Edits to an antibody Fv directed at a bacterial NADH dehydrogenase subunit

The surface covered by the binder comprised two helical stretches of the bacterial NADH dehydrogenase (ubiquinone) 24 kDa subunit, the highly charged loop following the first of them, and the end of the chain. The binder was an antibody Fv, made of a heavy and a light variable domain. All structures and effects on binding described here were computed, and none was measured.

Target sequence: MVLKVCVGSACHIKGSEQVIQILQKCIKESDMEDRITLKASFCLGNCTEAVSVTVDDGEEVFSLSPQNTAEFFKNIMKKVI

Starting Fv: VH: QVQLVQSGAEVKKPGSSVKVSCKASGGTFTSLNFSWVRQAPGQGLEWMGWIVSIIDDTNYAQKFQGRVIITADESSNTAYMELNSLKSEDTAVYYCAKPGYEEIGGEEISLGNAFGIWGQGTMVTVSS VL: DIVLTQTPLSLPVSLGDQASISCRSSQSLLDSNGNTFLHWYLQKPGQSPKLLIYKASNRASGVPDRFSGSGSGTDFTLKISRVEAEDLGVYFCSQTFDISSYTFGAGTKLELK

Modelled complex:
């Protein structure tokens, strides 16, 4: 599973670095390092009001903040199976 | 290196409950992730469930769903496994286990959730 | 649940023999990242299990190089090039491919003839 986090200027102001740090901690502390890869990317359009994240280059774009990132991770962890 | 020390052996009657503790100590560890594995006398290993504390989630093997409760106390680095409605077939050694890691070139390498660290085991005997 | 079938269930040996233990999975344990979630443990009498091999072929720290793991997909082998007395006990394969249901093989008892 590949999580891509937008690091463009709009997403940076909205806390992309904090979202990445939380996702890195979740991956490490849930022992999912072998299954989930975190990558940064530029979003050259369709930026959300929060930090844009995609799963496996899927069509759905998730809007993450520092406050909802752990709950997002819990939900995607169930999909790795 | 992290060490897991479990509570002592217990003798229980059918229909009662048991709660086994597992304390992590020594070394530096980054997670409160524990699994519980049991072994009936002369039998193989059976995974019961895990807890992943960072996301406040537990997962139980279907066989134990509804009878097992796995918890952790972050302040004491201790995991607990409670098994309810005990039967004679629950007589077993109960192990706590953690994912291990390998260090190569100063970097931690994941073991694919393999159990690198085991407690000493706790014998639970259920007899009438 | 993923079923792991170990063969043989009992393996009588003399010290110095080569030993080979098989584990077959009911489904592939290889994920899209190229990781194989099959592991091997040794349980000596009266002891807790000890990790020998993780992710099919990687020796855990402190495991002698006479132990080797191989295989991918569904068929896996643990080999001991020269059996020593401390190698006696029960060997288990285990899968963590399905994080919702970890499973173990039934075990292979390595014992003296």
């Amino acid at each position: 599973m590949v999580l891509k986090v937008c690091v463009g200027s709009a997403c940076h102001i909205k806390g992309s670095e904090q979202v990445i740090q939380i996702l890195q901690k979740c991956i490490k502390e849930s022992d999912m390092e072998d299954r989930i890869t975190l990558k940064a990317s530029f979003c050259l359009g369709n930026c959300t009001e929060a930090v844009s994240v995609t799963v496996d280059d899927g069509e759905e774009v998730f809007s993450l903040s520092p406050q909802n990132t752990a709950e997002f991770f819990k939900n995607i962890m169930k999909k790795v199976i | 290196q992290v060490q897991l020390v479990q509570s002592g052996a217990e003798v229980k009657k059918p229909g009662s409950s048991v709660k086994v503790s597992c304390k992590a100590s020594g070394g530096t560890f980054t997670s409160l992730n524990f699994s519980w594995v049991r072994q009936a006398p002369g039998q193989g290993l059976e995974w019961m469930g895990w807890i992943v504390s960072i996301i406040d989630d537990t997962n139980y093997a279907q066989k134990f769903q509804g009878r097992v409760i796995i918890t952790a106390d972050e302040s004491s680095n201790t995991a607990y496994m409670e098994l309810n409605s005990l039967k004679s077939e629950d007589t077993a050694v109960y192990y706590c286990a953690k994912p291990g890691y390998e260090e190569i070139g100063g970097e931690e390498i994941s073991l694919g959730n393999a159990f690198g660290i085991w407690g000493q085991g706790t014998m639970v005997t259920v007899s009438s | 649940d993923i079923v792991l079938t170990q063969t043989p269930l009992s393996l009588p040996v003399s010290l110095g023999d080569q030993a080979s233990i098989s584990c077959r999975s009911s489904q592939s344990l290889l994920d899209s990242n190229g990781n194989t979630f099959l592991h091997w443990y040794l349980q000596k009498p009266g002891q807790s299990p000890k990790l020998l091999i993780y992710k099919a072929s990687n020796r855990a720290s402190g495991v002698p190089d006479r132990f080797s793991g191989s295989g991918s997909g569904t068929d896996f082998t643990l080999k001991i090039s020269r059996v020593e007395a401390e190698d006696l006990g029960v060997y288990f394969c285990s899968q963590t491919f399905d994080i919702s249901s970890y499973t173990f093989g039934a075990g292979t008892k390595l014992e003296l003839k």

Residues are numbered sequentially along each chain, with H: and L: marking the heavy and light chains and no prefix for the target. In the starting model, CDR-H2 lay against the helices around Cys26 and Met77, while CDR-H3 and the light chain surrounded the loop from Asp31 to Arg35. Each trial was made on, and compared with, the best design so far, termed the parent sequence.

The first trial, L:S100K, left predicted binding about the same. In CDR-L3, the serine had only grazed Ile81, whereas the lysine lay against Lys78 and hydrogen-bonded to its backbone. H:Asp57 also gained a salt bridge to Lys78. These additions brought no evident benefit, and the edit was not kept.

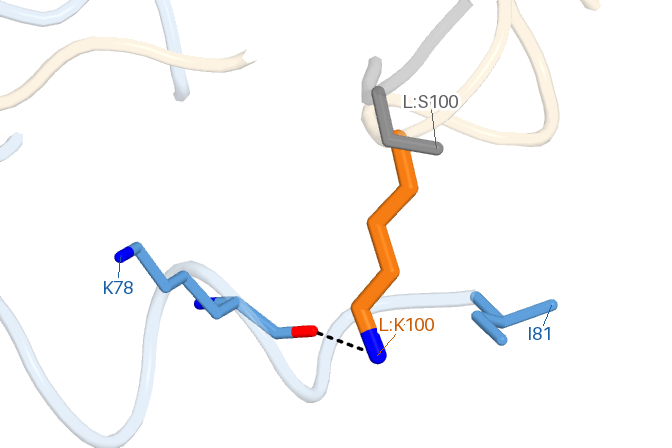
L:S100K near Lys78 and Ile81, with the old side chain in gray, the new one in orange and target residues in blue. Dashes in these pictures mark polar contacts in a single prediction; the description keeps to bonds found in a majority of the models.

L:N33H, in CDR-L1, was predicted to be harmless but no improvement. Hydrogen bonds to the backbone of Asp34 and Arg35 gave way to packing against Met1 and Arg35 and a hydrogen bond to Thr37. The exchange appeared to be an even one, and the asparagine stayed.

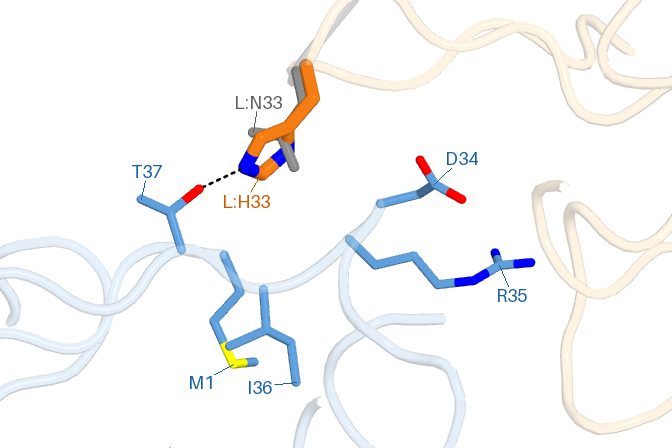
L:N33H with target residues Met1, Asp34, Arg35, Ile36 and Thr37.

With L:D98G, the modelled interaction was essentially unchanged. This CDR-L3 aspartate had hardly reached Ile81, and glycine made no lasting contact, so the side chain probably contributed little. H:Ile54 gained contact with Ser30 as L:Ile99 lost Met77, and the edit was set aside.

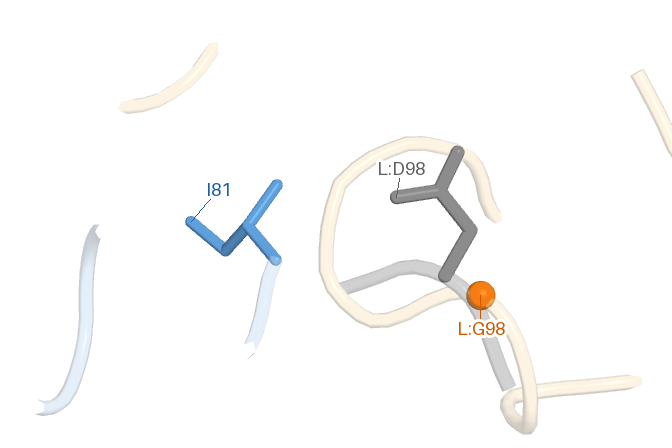
L:D98G beside target Ile81.

H:I54N made little difference to predicted binding and was not retained. The CDR-H2 isoleucine had rested on Lys25, Cys26 and Glu29. Asparagine kept only Glu29 but hydrogen-bonded to it, and the contacts of CDR-H1 rearranged nearby. New polar bonds may have offset the lost packing.

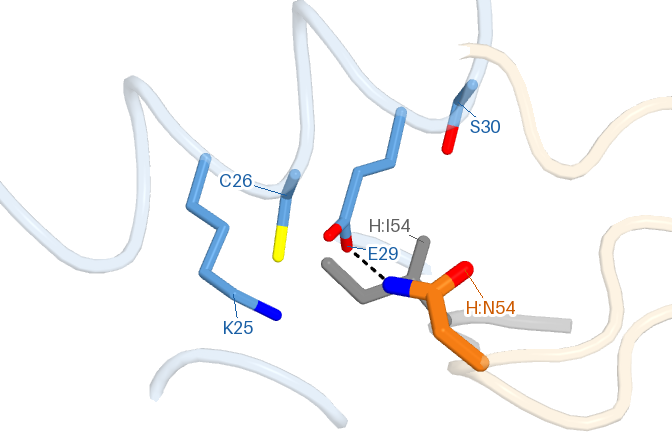
H:I54N with target residues Lys25, Cys26, Glu29 and Ser30.

The fifth trial combined H:F29L/L:F37Y/L:F97L/L:S100H and was predicted to bind far more tightly. H:Leu29, like the phenylalanine before it, had no stable target contact. L:Tyr37 preserved the packing against Asp34 and Arg35, and L:Leu97 the main-chain bond to Arg35. The visible change was at L:His100, which replaced a marginal contact with Ile81 by packing against Lys78 and hydrogen-bonding to the backbone of Met77 and Val80. In addition, L:Ile99 reached Val80 and the H:Asp56 backbone bonded to Lys74. A compact ring able to form hydrogen bonds plausibly suited the exposed end of this helix, although no edit was isolated. All four entered the parent sequence.

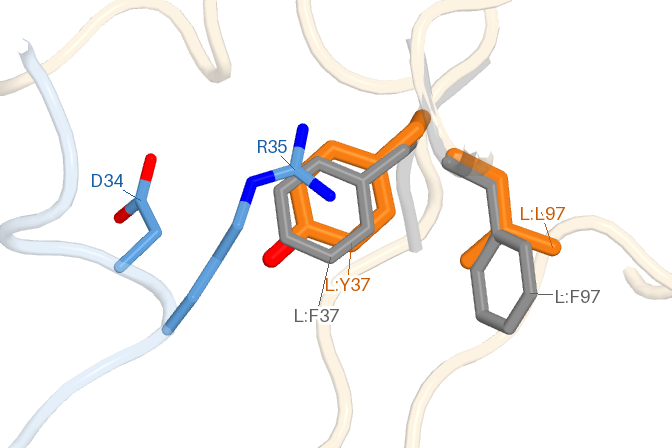
L:F37Y and L:F97L beside target Asp34 and Arg35.

For H:W50L/H:V52S/H:S110N/L:T96G, predicted binding was far weaker. The smaller CDR-H2 side chains lost the contacts of H:Trp50 with Met77 and of H:Val52 with Ser30. H:Asn110 and L:Gly96 maintained the bonds to Asp34 and Arg35, respectively, but H:Gly112 lost its bond to Asp34 and H:Asn113 its bond to the Asp31 backbone. Reduced nonpolar packing and a looser hold on the loop were both likely causes, and the set was discarded.

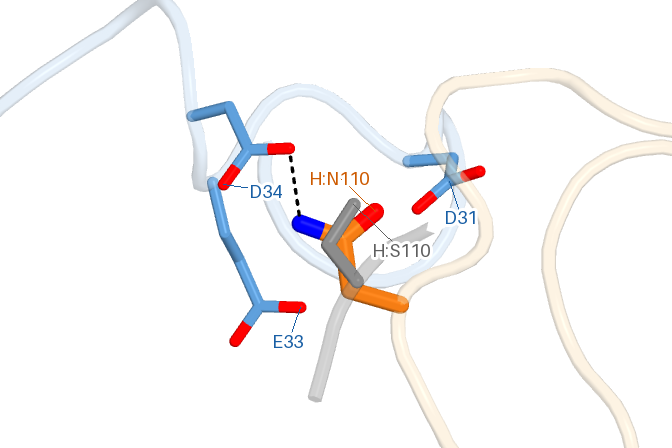
H:S110N with target residues Asp31, Glu33 and Asp34.

The single edit H:P99E was predicted to be very harmful and was rejected. The CDR-H3 proline had lain against Asp31, whereas the glutamate merely brushed Ser9 in a different binding pose. A carboxylate next to Asp31 would be expected to repel it, and removing proline may also have altered the shape of CDR-H3.

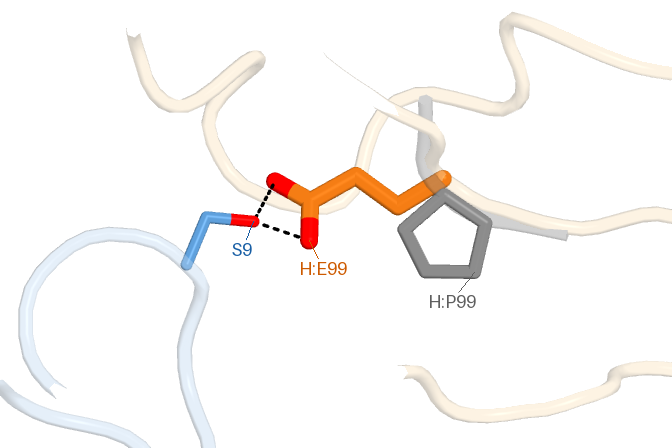
H:P99E near target Ser9, with the old binder laid onto the new pose.

H:N33V/H:I55E/H:D57W/L:N35D was predicted to bind far worse and was dropped. In the parent sequence, H:Asn33 had bonded to Asp31 and L:Asn35 to the Asp34 backbone, while H:Ile55 covered Phe73, Lys74 and Met77 and H:Asp57 touched Lys74. The variant could not be placed reliably, so its contacts were unknown. Negative charge on a largely nonpolar patch and beside Asp34 offered a possible explanation.

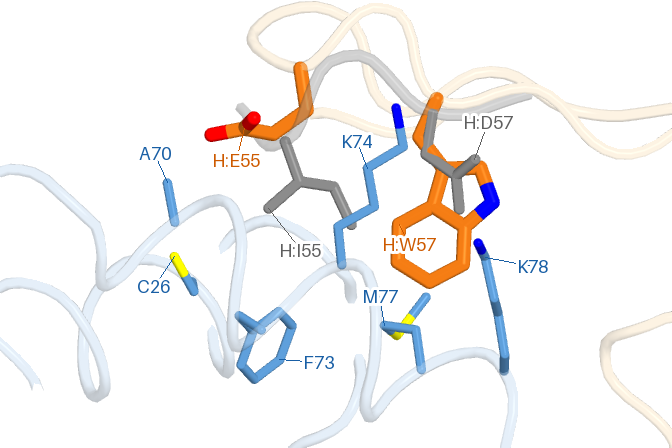
H:I55E and H:D57W laid onto the earlier pose, with target Cys26, Ala70, Phe73, Lys74, Met77 and Lys78.

After H:V52T/H:L111H/H:G112K/L:H100W, the modelled interaction got weaker. H:Thr52 still met Ser30, and H:His111 gave up only a faint contact with Asp34. However, H:Lys112 lacked the glycine's main-chain bond to Asp34, and L:Trp100 lay against Met77 and Lys78 without the histidine's hydrogen bonds. H:Trp50 also lost Met77. Added bulk seemed a poor substitute for these interactions, and the parent sequence stood.

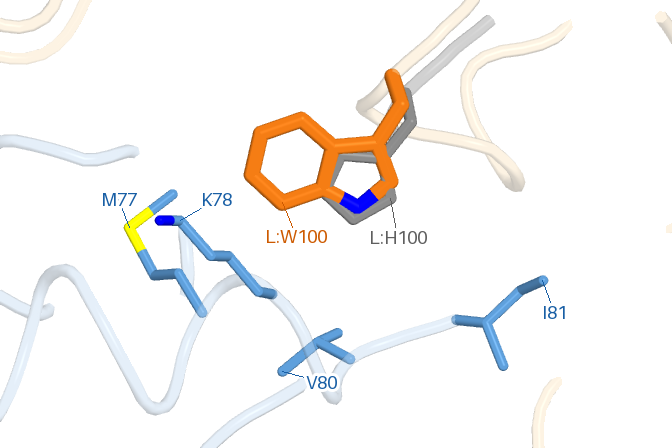
L:H100W with target residues Met77, Lys78, Val80 and Ile81.

The tenth trial, H:E108G/H:I109E/H:S110G/L:S101P, was predicted to bind more weakly and was not carried forward. The salt bridge from H:Glu108 to Lys28 disappeared, and H:Glu109 brought an acid to the edge of Asp34, though H:Gly110 still bonded to that aspartate through its backbone. L:Pro101, like the serine, made no steady contact, but nearby L:Ile99 exchanged Met32 and Arg35 for Ile81, and H:Trp50 lost Met77. The cost could have arisen in either chain.

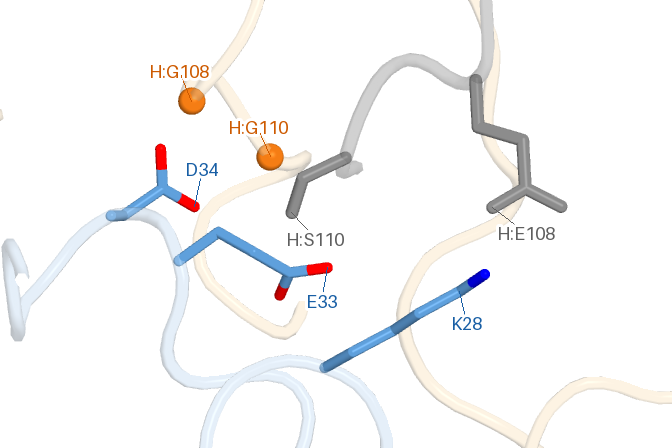
H:S110G and H:E108G with target Lys28, Glu33 and Asp34.

With H:Y101R, predicted binding was stronger. The CDR-H3 tyrosine had made no persistent contact, whereas arginine formed salt bridges with Asp31 and Glu33. Because the edit was made alone, the gain belonged to it, most likely because a long, positively charged side chain complemented the acidic face of the loop. H:Arg101 joined the parent sequence.

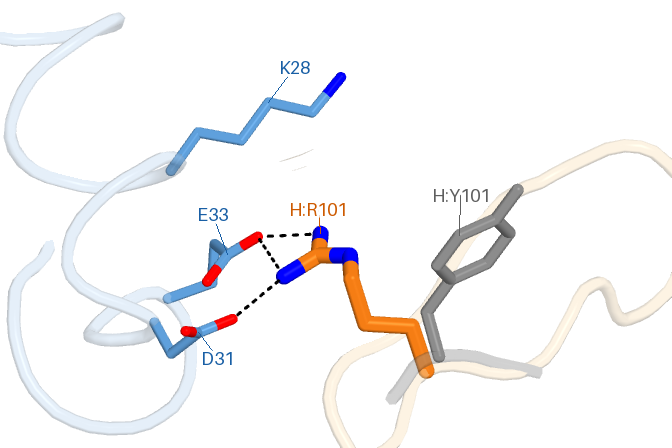
H:Y101R with target residues Lys28, Asp31 and Glu33.

H:N33D/H:G112A/L:T96N/L:L97A made the modelled interaction far weaker and was rejected. The original residues had hydrogen-bonded to Glu29, Asp31, Asp34 and Arg35. The variant adopted another pose, with H:Asp33 close to the like charge of Glu17 and the other edited residues only skimming Ser9, Phe42 and Leu44. An acid facing Glu29 and Asp31 may have helped to disfavor the original site.

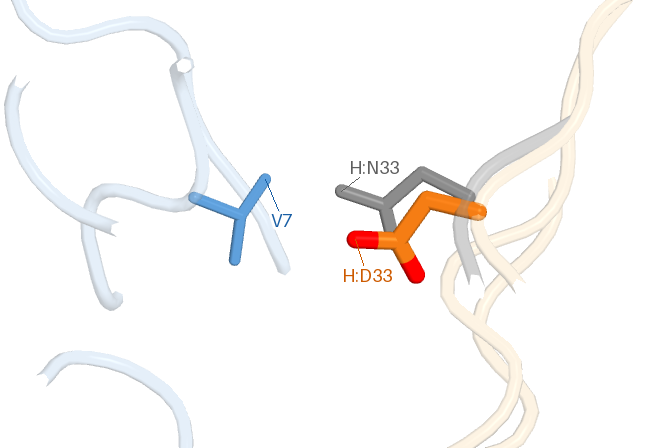
H:N33D and target Val7, with the old binder laid onto the new pose.

The next variant, H:I55S/H:N113K/L:N33K/L:Y37Q, was predicted to bind much more weakly. H:Ser55 surrendered most of the isoleucine's packing on the helix. H:Lys113 traded bonds to Asp31 and Arg35 for one to the Ser30 backbone and contact with Asp31 and Met32. L:Lys33 bonded to Glu33 and Thr37 in place of Asp34, and L:Gln37 replaced aromatic packing with a bond to Asp34, which H:Ser110 and H:Gly112 both released. The new contacts apparently failed to repay the losses, and none of the edits was kept.

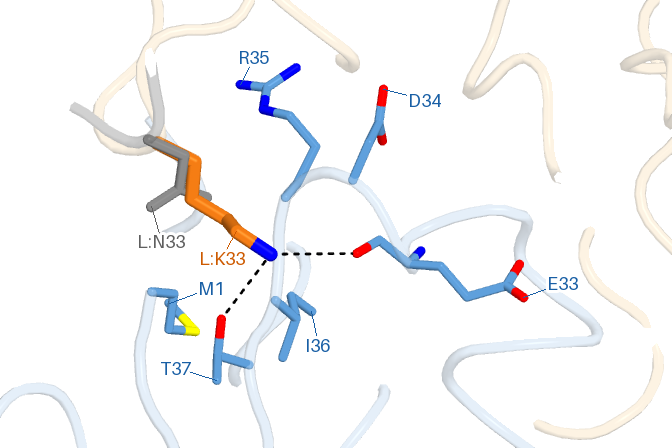
L:N33K with target Met1, Glu33, Asp34, Arg35, Ile36 and Thr37.

H:L32S/H:E107S/H:E108D/H:L111V was predicted to be harmless, without displacing the parent sequence. H:Ser32 gained a backbone-to-backbone bond with Glu29, while H:Ser107 and H:Val111 remained as peripheral as their predecessors. The shorter H:Asp108 lost the salt bridge to Lys28, suggesting that this pairing was either dispensable or compensated.

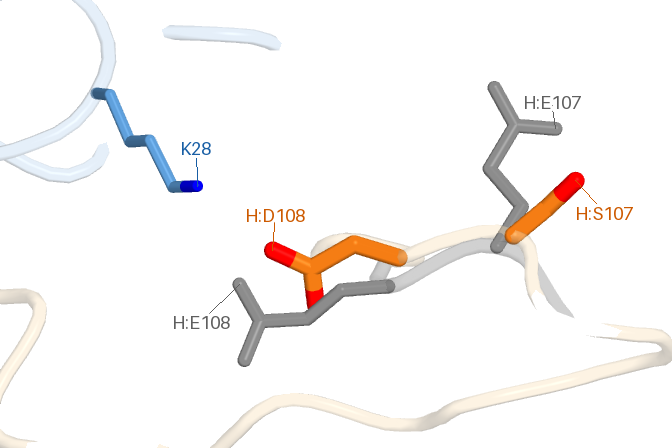
H:E108D and H:E107S near target Lys28.

In the fifteenth trial, H:I54Y/H:G112R/L:N35R/L:K55R, predicted binding became far weaker. H:Tyr54 and L:Arg35 retained the earlier contacts at their positions, but H:Arg112 lay on Asp31 and Met32 without bonding to Asp34, and L:Arg55 lost the lysine's salt bridge to Asp34. The pose shifted, breaking further CDR-H3 bonds. Arginines probably crowded this part of the loop despite their favorable charge, and the set was discarded.

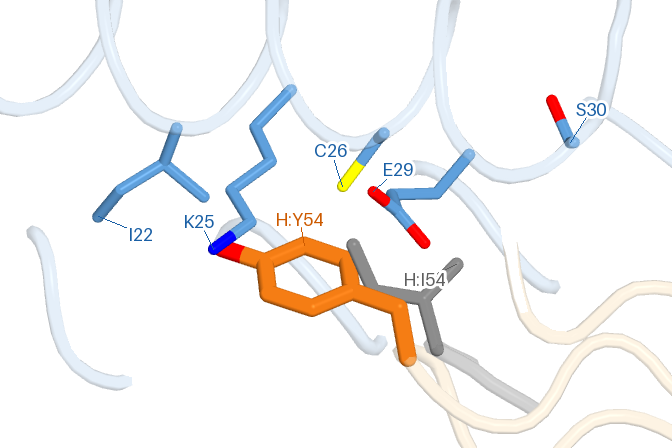
H:I54Y with target Ile22, Lys25, Cys26, Glu29 and Ser30.

L:N35H was predicted to bind about as well as the parent sequence, which was retained. The asparagine's hydrogen bond to the Asp34 backbone was replaced by packing against the same residue, so this CDR-L1 position appeared to accept either kind of contact.

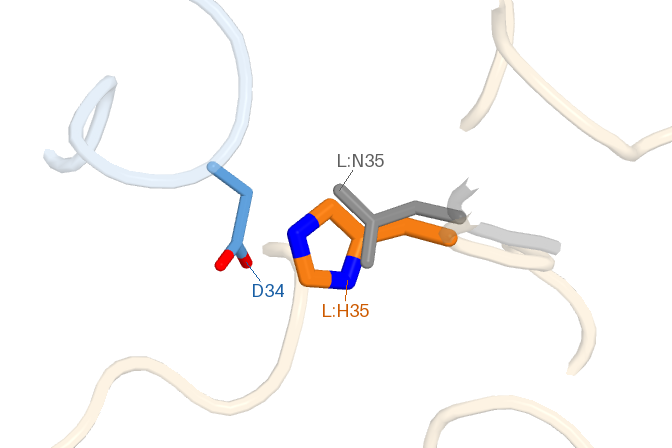
L:N35H beside target Asp34.

H:W50Y/H:I54A/H:R101G/H:N113S was predicted to be strongly harmful and was not adopted. H:Tyr50 scarcely reached Met77, H:Ala54 kept only Glu29, and H:Gly101 lost the salt bridges to Asp31 and Glu33. H:Ser113 still bonded to Asp31 and Arg35, which pointed to lost charge pairing and packing as the likelier causes.

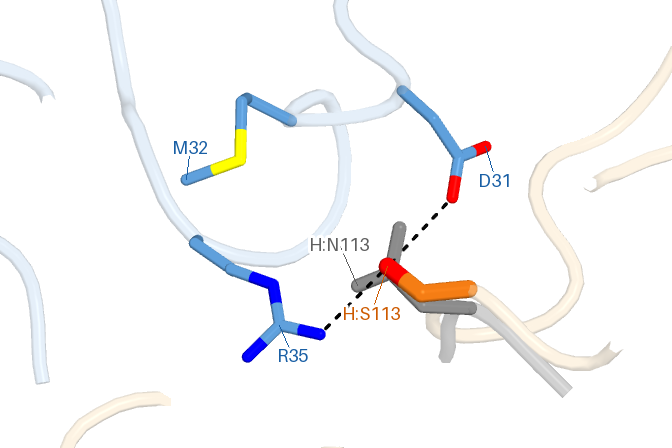
H:N113S with target residues Asp31, Met32 and Arg35.

The best design overall was that of the eleventh trial, carrying H:F29L/H:Y101R/L:F37Y/L:F97L/L:S100H. It was predicted to bind far better than the starting Fv, with moderate confidence in the modelled interface.

Final Fv: VH: QVQLVQSGAEVKKPGSSVKVSCKASGGTLTSLNFSWVRQAPGQGLEWMGWIVSIIDDTNYAQKFQGRVIITADESSNTAYMELNSLKSEDTAVYYCAKPGREEIGGEEISLGNAFGIWGQGTMVTVSS VL: DIVLTQTPLSLPVSLGDQASISCRSSQSLLDSNGNTYLHWYLQKPGQSPKLLIYKASNRASGVPDRFSGSGSGTDFTLKISRVEAEDLGVYFCSQTLDIHSYTFGAGTKLELK

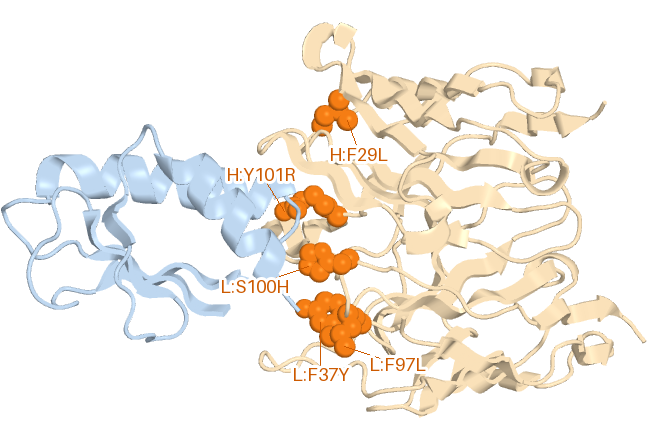
The whole final complex, with the target in pale blue, the binder in pale orange and side chains that differ from the start as orange spheres.

Taken together, the predictions favored a binder that held the charged loop through polar contacts and the helices largely through nonpolar ones. At the loop, the clearest preference was for H:Arg101, facing Asp31 and Glu33, with H:Pro99 retained nearby. Grouped edits also supported neutral hydrogen-bonding residues at H:Asn33 and H:Asn113, the minimal H:Gly112 and positive L:Lys55 beside Asp34, and an aromatic ring at L:Tyr37, while CDR-L3 held Arg35 through its backbone. On the helices, the models favored hydrophobic H:Trp50, H:Val52 and H:Ile55, with L:His100 bonding to the backbone at Met77 and Val80, although these preferences likewise came from grouped edits. H:Ile54, L:Asn33, L:Asn35 and L:Asp98 each tolerated a substitution. The predictions argued against placing acids beside Asp31 or Asp34, crowding Asp34 with bulky side chains, and shrinking or charging the hydrophobic residues over Met77.